Student: The target is a DUF1934 domain-containing protein from Listeriaceae.

Target sequence: MSNKEKTPVQLRLRTISKQEMEEECTEMAASGVFYLDHTTGSRYLHYEEEQEAGVIRTVLKITDQEVLLMRSGAVNMRMHFFRERKRSTISVDYGAGKLMMESELLNIEEAYVQDEVFSGKIEFQYELLDRGVNIGLFDVSMILEEDKE

Starting binder: MSELEKAVAELKRVANDGEPMTPEKLRRILELIKKVRELAEENGDAAAFKEAIKTLKDVLSGF

Co-folded model of the target and the binder:
């Protein structure tokens, strides 16, 4: 038996994006799987979304040093954050080319409770930069509840 | 119209055309954002890139 026991979850995701005086909020729900790799301590969240462009698959990996978010489907997106305050990369590969931008993780909070059922919360905030210029601030909130269907 | 102005107008047109977000449309939007970014840098016109940033945020938030 692997140290990786996967927990089916219902995910509620909220993203608030801010630029200057404008603020937009996006919300979605999805079914996913959460697990902790006890060998490495890595936390993983996998989920899928059905969008007009097709199915989008997301993998979120969190360690004590970094946060990695990968989204795949019609385009491929990779967001790599460091828990230390330092610049990192966001890439969007759309087949004919690639957009490369900078980002910086400002904070991340995780809380997990495993009593009779699992629940979790992952919240993080990052800046988006293009060639040194701040172009946006994103607040991401993920609420996980064990799916006992 | 300048190359930059044409690119910004085309991005607005495609992003707001009311058509379904197909994979082809999404790729075209991302190509136009990249084109606007490069042209804006060449012209030193940060304001022209502002519209592309709004579209990029929508893609990143919902994508």
């Amino acid at each position: 038996m692997s140290n990786k026991e996967k927990t089916p979850v219902q995910l509620r995701l909220r993203t608030i994006s801010k630029q200057e005086m404008e603020e937009e909020c996006t919300e979605m729900a999805a079914s996913g799987v959460f697990y902790l790799d006890h060998t490495t301590g890595s936390r993983y969240l996998h989920y899928e979304e059905e969008q007009e462009a097709g199915v989008i698959r997301t993998v979120l990996k969190i360690t004590d040093q970094e946060v990695l978010l990968m989204r795949s489907g019609a385009v491929n997106m990779r967001m790599h954050f460091f828990r230390e305050r330092k610049r990192s990369t966001i890439s969007v590969d759309y087949g004919a080319g690639k957009l490369m931008m900078e980002s910086e993780l400002l904070n991340i909070e995780e809380a997990y409770v495993q009593d009779e059922v699992f629940s979790g919360k992952i919240e993080f905030q990052y800046e988006l930069l293009d060639r040194g210029v701040n172009i946006g601030l994103f607040d991401v909130s993920m609420i996980l509840e064990e799916d006992k269907e | 119209m300048s190359e930059l102005e044409k690119a910004v107008a085309e991005l607005k047109r495609v992003a707001n055309d009311g058509e379904p977000m197909t994979p082809e449309k999404l790729r075209r939007i991302l190509e136009l954002i990249k084109k606007v970014r490069e042209l804006a840098e060449e012209n030193g016109d940060a304001a022209a890139f502002k519209e592309a940033i709004k579209t990029l945020k929508d893609v990143l938030s919902g994508f």

All structures and binding effects here come from computed models of the complex, with nothing measured.

The first variant is K34→Q/F63→I. The binder's K34, in helix 2, grazes the target around Y94 and L99, while its terminal F63 rests on target M77. What happens?

Tutor: It ranks about the same, so the start remains the running best. Q34 contacts target L99, and I63 meets L69 and M79, with a backbone hydrogen bond to Y126. The tail seems to trade one hydrophobic contact for another.

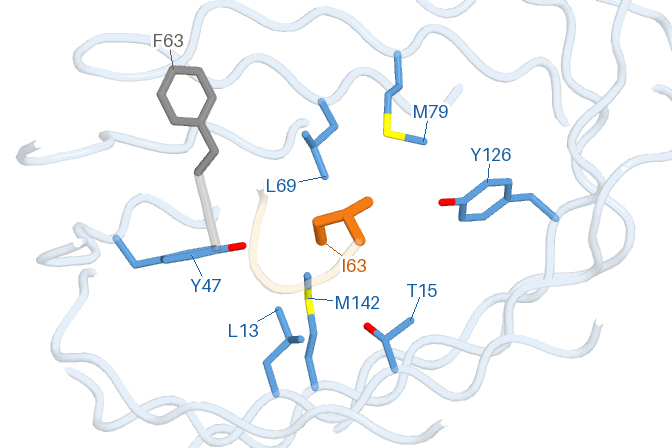
F63→I near target L69, M79 and Y126, with the old binder overlaid on the new pose, the old side chain gray, the new orange and target residues blue. Throughout, dashed lines are the polar contacts of just the one model drawn; the text counts only contacts that most of the models share.

Student: What about P23→A/S61→K? P23, in helix 2, brushes target A53, and S61, in the tail, brushes target R71.

Tutor: This is a better predicted binder and becomes the running best. A23 still only brushes A53, but K61's backbone hydrogen-bonds to R71, and binder K57 bonds to target Y126. The tail may sit more favorably, though either substitution could be responsible.

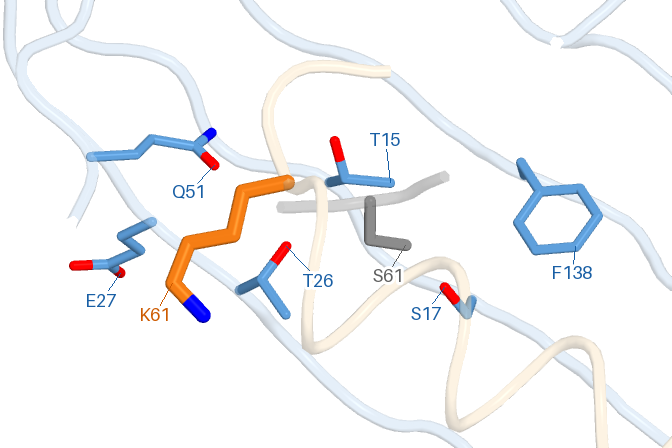
S61→K, with target T15, S17, Q51 and F138.

Student: Next is L26→V/R37→V, both in helix 2. L26 touches target A53 and V75. R37 forms a salt bridge with target D130 and hydrogen-bonds to M100's backbone.

Tutor: It ranks worse. V26 hardly reaches A53, and V37 has no lasting target contact. Binder E41 also loses its salt bridge to target R131. Valine is probably too short at one or both sites.

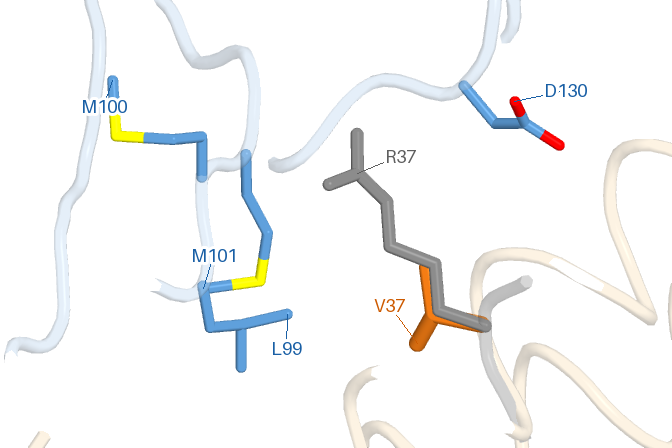
R37→V beside target L99, M100, M101 and D130.

Student: And E31→F/F49→Y? E31, in helix 2, lies against target Y94, and F49, in helix 3, against target M101, D130 and I135.

Tutor: Predicted binding is essentially unchanged, so neither is kept. F31 still meets Y94, while Y49 hydrogen-bonds to D130 and touches R131 in a shifted pose. Binder M21 and L26 lose contacts, perhaps offsetting the gains.

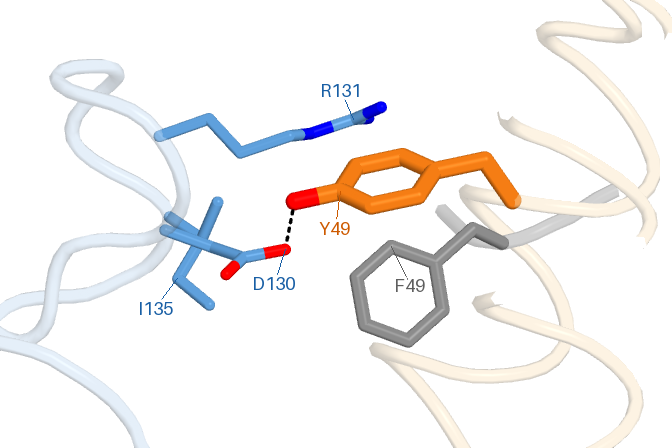
F49→Y near target D130, R131 and I135, with the old binder overlaid on the new pose.

Student: How does L30→F/K54→F fare? L30, in helix 2, nestles against target V75, V92 and Y94. K54, in helix 3, pairs with target E22.

Tutor: It is predicted to bind far more weakly. F30 contacts V92, Y94 and L99, but binder R27 and E31 come away from Y94. F54 lies along target S17, K18 and Q19, without the salt bridge. Crowding at 30 and the lost charge pair are both plausible causes.

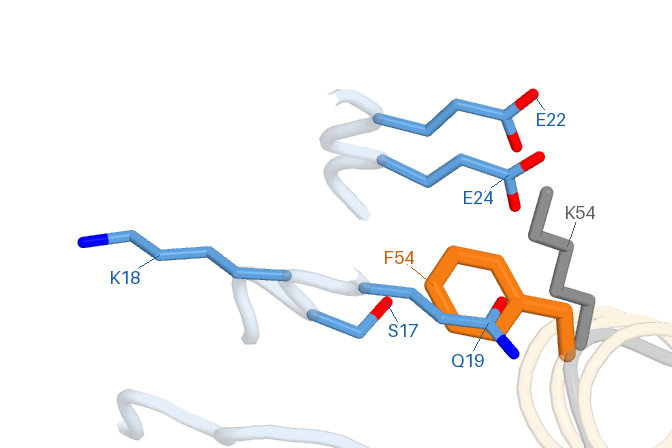
K54→F, with target S17, K18, Q19 and E22.

Student: Consider I33→A/K50→R. I33, in helix 2, skims target L99. K50, in helix 3, touches target I135 and makes a backbone hydrogen bond to Q19.

Tutor: That gives a poorer predicted binder. R50 keeps I135 and forms a salt bridge with target E20, but A33 has no steady contact, and binder F49, K57 and L60 each lose an interaction. The charge pair apparently cannot make up for these losses.

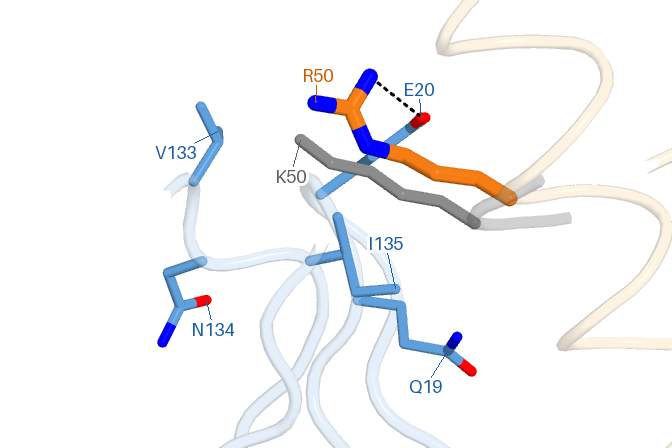
K50→R near target Q19, E20 and I135.

Student: What about K34→D/I53→V? In the running best, K34 leans on target K98, and I53, in helix 3, on target M101, L128 and I135.

Tutor: This variant ranks far better and becomes the running best. D34 hydrogen-bonds to target Y94 and sits against Y94 and L99. V53 retains only I135, while binder R37 gains contacts with target R131, and F49 with L99. A short carboxylate may suit the tyrosine hydroxyl and avoid a positive charge near K98. Valine might also let the helices settle, so the credit cannot be divided.

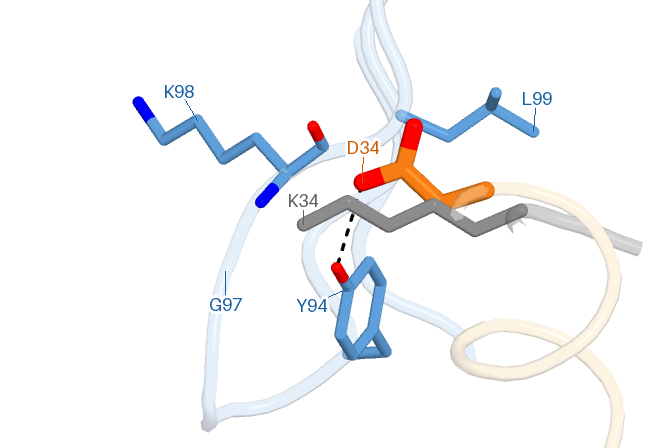
K34→D among target Y94, G97, K98 and L99.

Student: From there, what does E31→A/F63→I do? E31 touches target Y94, and F63 now touches target M77 and M79.

Tutor: The ranking hardly moves, and the running best stays. A31 keeps the Y94 contact, suggesting the glutamate is dispensable. I63 reaches a hydrophobic target patch including L13, L69, M79 and Y126, yet this broader contact brings no net predicted gain.

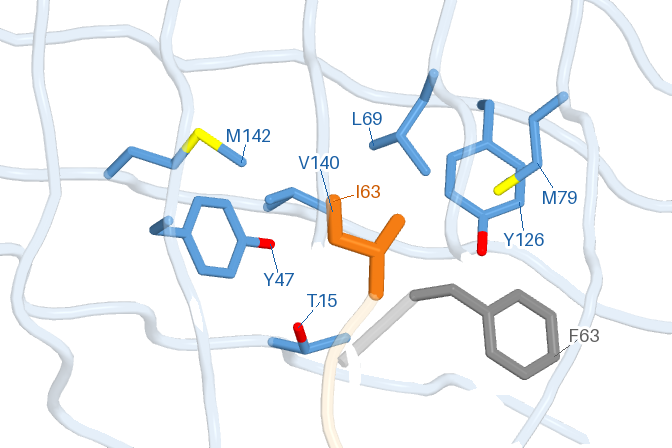
F63→I, with target L69, M79, Y126, V140 and M142.

Student: And R37→S/F63→I? R37 now engages target M100, D130 and R131, with F63 on the same methionines.

Tutor: By the model, it is far less likely to bind. S37 only grazes R131, and binder F49 loses target L99 and M101. I63 still touches both methionines, plus R71. Since F63→I is tolerated in earlier variants, losing arginine is the likelier cause.

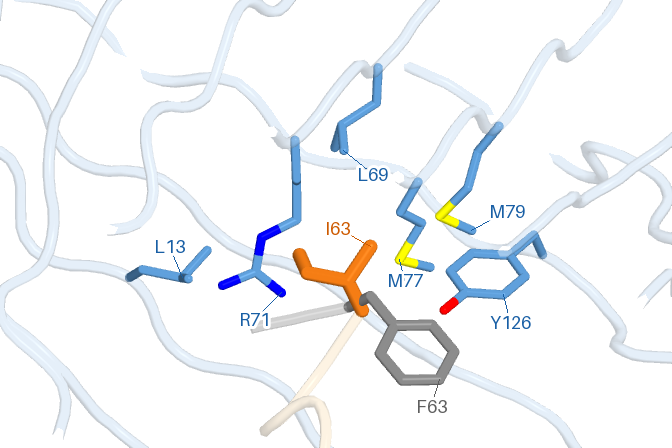
F63→I beside target R71, M77 and M79.

Student: Then E31→A/R37→S, changing the binder's contacts with target Y94 and with M100, D130 and R131?

Tutor: It also ranks far worse. A31 stays on Y94, but S37 scarcely reaches D130 or R131, and F49 again loses L99 and M101. E31→A and F63→I are tolerated together, yet each fares badly with R37→S. That points to a need for arginine's reach and charge.

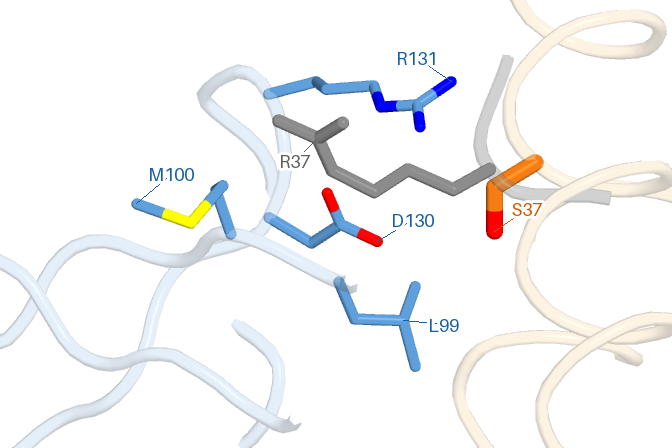
R37→S near target M100, D130 and R131.

Student: What about R27→K/E31→A? Both original residues lie in helix 2, against target Y94.

Tutor: It comes out about level, so neither is carried forward. K27 and A31 both maintain contact with Y94, which suggests that this edge of the interface tolerates different side chains.

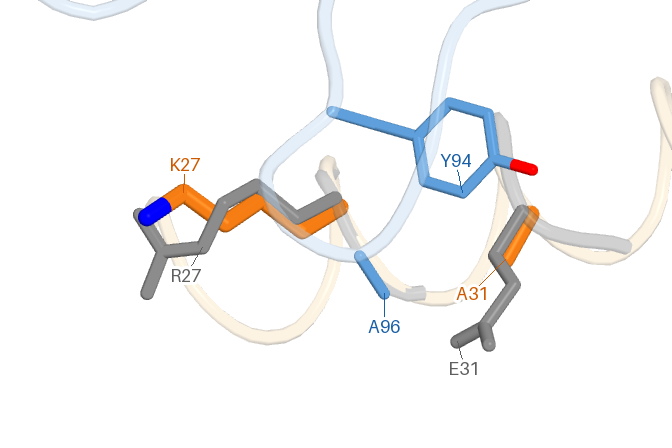
R27→K and E31→A, with target Y94 and A96.

Student: Next is D34→E/F63→A. D34 hydrogen-bonds to target Y94, and F63 covers target M77 and M79.

Tutor: This is a far poorer predicted binder. E34 touches Y94 and L99 but lacks the hydrogen bond, and A63 finds no stable contact. Glutamate's extra carbon may misplace the carboxylate, while alanine probably leaves the tail unanchored. Either could dominate.

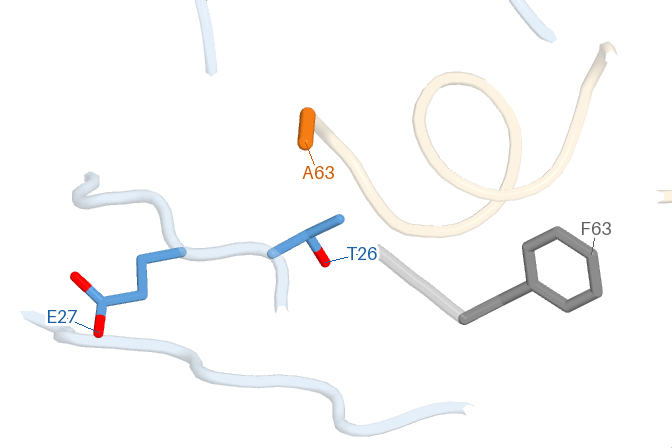
F63→A, with target T26 and E27 and the old binder overlaid on the new pose.

Student: How about L30→T/L60→F? L30 sits on target V92 and Y94. L60, in helix 3, touches target V75 and M77, and its backbone bonds to R71.

Tutor: It ranks far worse. The binder cannot be placed reliably, so there are no new contacts to interpret. Threonine may be too small and polar for its site, or phenylalanine too bulky, but that is conjecture.

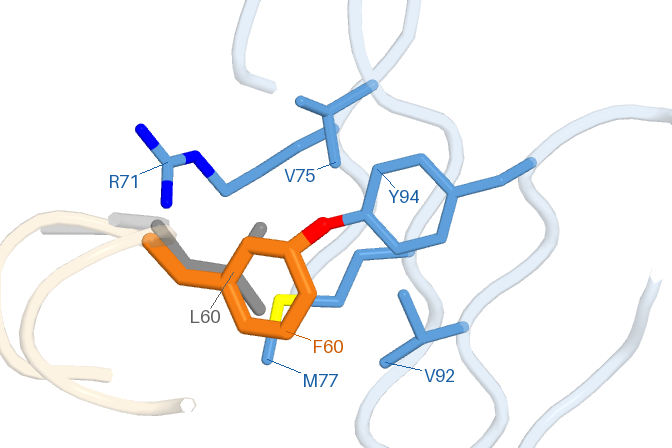
L60→F, with target R71, V75 and M77.

Student: And L56→V/F63→G? L56, in helix 3, meets target L99 and M101, while F63 meets M77 and M79.

Tutor: Binding is predicted to be far weaker, again with an uncertain placement. Both substitutions remove hydrophobic surface. Valine also favors helices less than leucine, and glycine makes the tail more flexible, any of which might contribute.

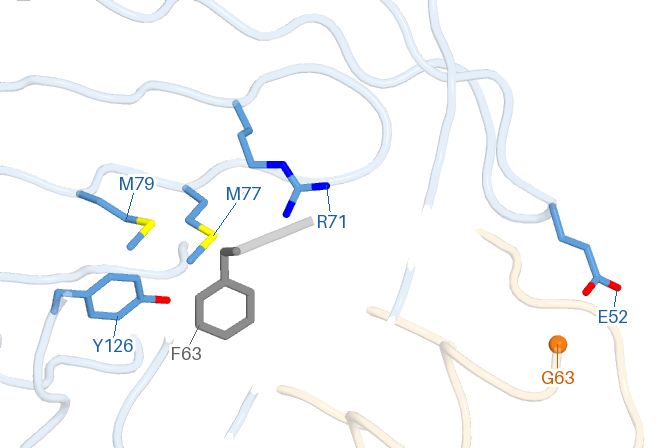
F63→G near target M77 and M79, with the variant overlaid on the earlier design's pose.

Student: What does L30→P/D34→L do? L30 contacts target V92 and Y94, and D34 contacts Y94 and L99.

Tutor: The model makes it far less likely to bind. P30 still touches V92 and Y94, and both new residues touch L99, but the hydrogen bond to Y94 is gone. So is binder M21's backbone bond to target A53. Proline probably distorts helix 2, though its effect cannot be separated from losing aspartate.

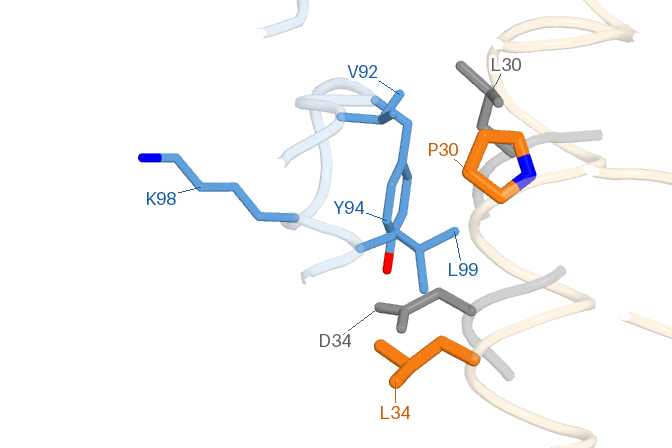
L30→P and D34→L beside target V92, Y94, K98 and L99.

Student: Consider R27→Y/D34→Q. R27 rests against target Y94, the residue to which D34 hydrogen-bonds.

Tutor: It ranks worse. Y27 keeps Y94 and adds a hydrogen bond to target N76. Q34 touches Y94 and L99 without a hydrogen bond. Glutamate, leucine and glutamine all miss that bond, which hints that aspartate's geometry matters, although each comes with a second substitution.

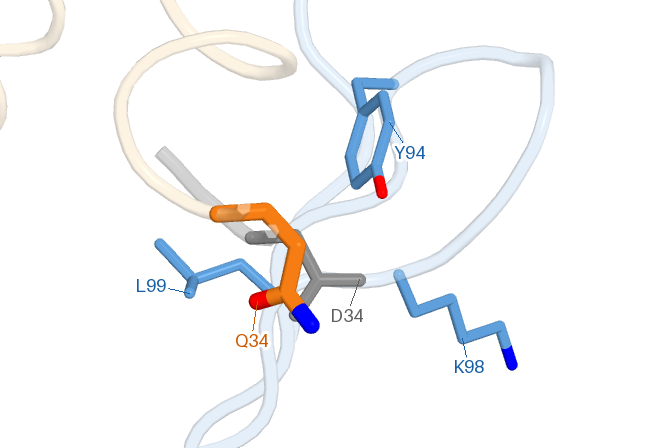
D34→Q near target Y94, K98 and L99.

Student: What about P20→I/K61→M? P20, in the loop before helix 2, lightly touches target E52. K61 bonds through its backbone to target R71.

Tutor: It is a far poorer predicted binder, with no trustworthy arrangement on the target. The old contacts don't explain this, since P20's is marginal and methionine could make the same backbone bond.

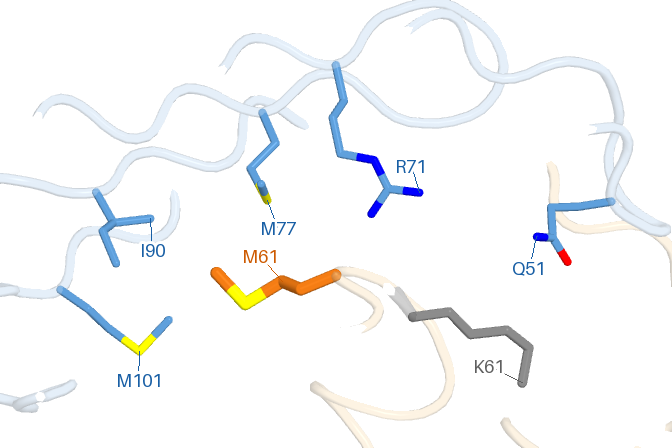
K61→M, with target Q51, R71 and M77.

Student: And K57→R/F63→Y? K57, in helix 3, lies on target S17, and F63 on target M77 and M79.

Tutor: It is predicted to bind more weakly. R57 hydrogen-bonds to target Q19 and touches I135 and F138. Y63 leaves the methionines for target I56 and V75, bonding to R71 and V75's backbone. The pose shifts, pulling binder L30 from V92 and costing R37 some contacts, which may outweigh the new bonds.

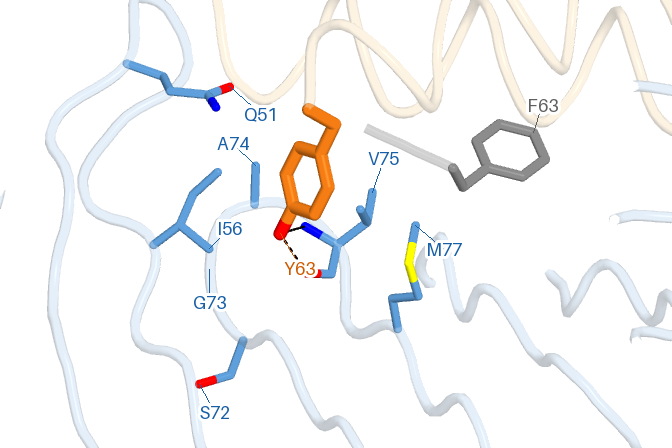
F63→Y near target I56, V75 and M77, with the old binder overlaid on the new pose.

Student: Which design is best overall?

Tutor: The one carrying P23→A/K34→D/I53→V/S61→K. It ranks far better than the start, and its interface is predicted with confidence.

Final binder: MSELEKAVAELKRVANDGEPMTAEKLRRILELIDKVRELAEENGDAAAFKEAVKTLKDVLKGF

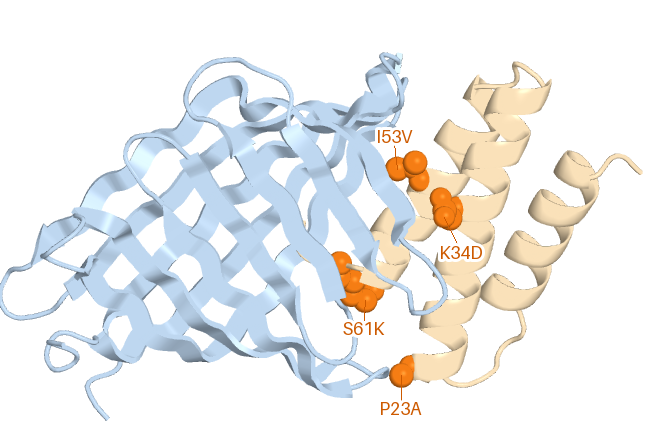
The whole final complex, with the target pale blue, the binder pale orange and side chains that differ from the start as orange spheres.

Student: So what does this target want from a binder?

Tutor: The predictions most clearly favor arginine at binder position 37, long enough to reach target D130 and M100's backbone. They also favor aspartate at 34, hydrogen-bonded to target Y94, together with valine at 53, and alanine at 23 together with lysine at 61. Neither pair's gain can be assigned to a single member.

Hydrophobic side chains appear to carry much of the rest: L30 on target V92 and Y94, F49 and L56 on L99 and M101, L60 on V75 and M77, and phenylalanine or isoleucine at 63 near M79. Around them, binder E41, K50 and K54 pair with target R131, E20 and E22, while binder M21 makes backbone bonds to E52 and A53. Positions 27 and 31 look more forgiving.

The predictions argue against shortening R37, replacing D34, or cutting position 63 down to alanine or glycine. Variants with phenylalanine, threonine or proline at 30 also rank far worse. These lessons all come from paired substitutions, but they suggest that extra contacts are worth little if the existing anchors are disturbed.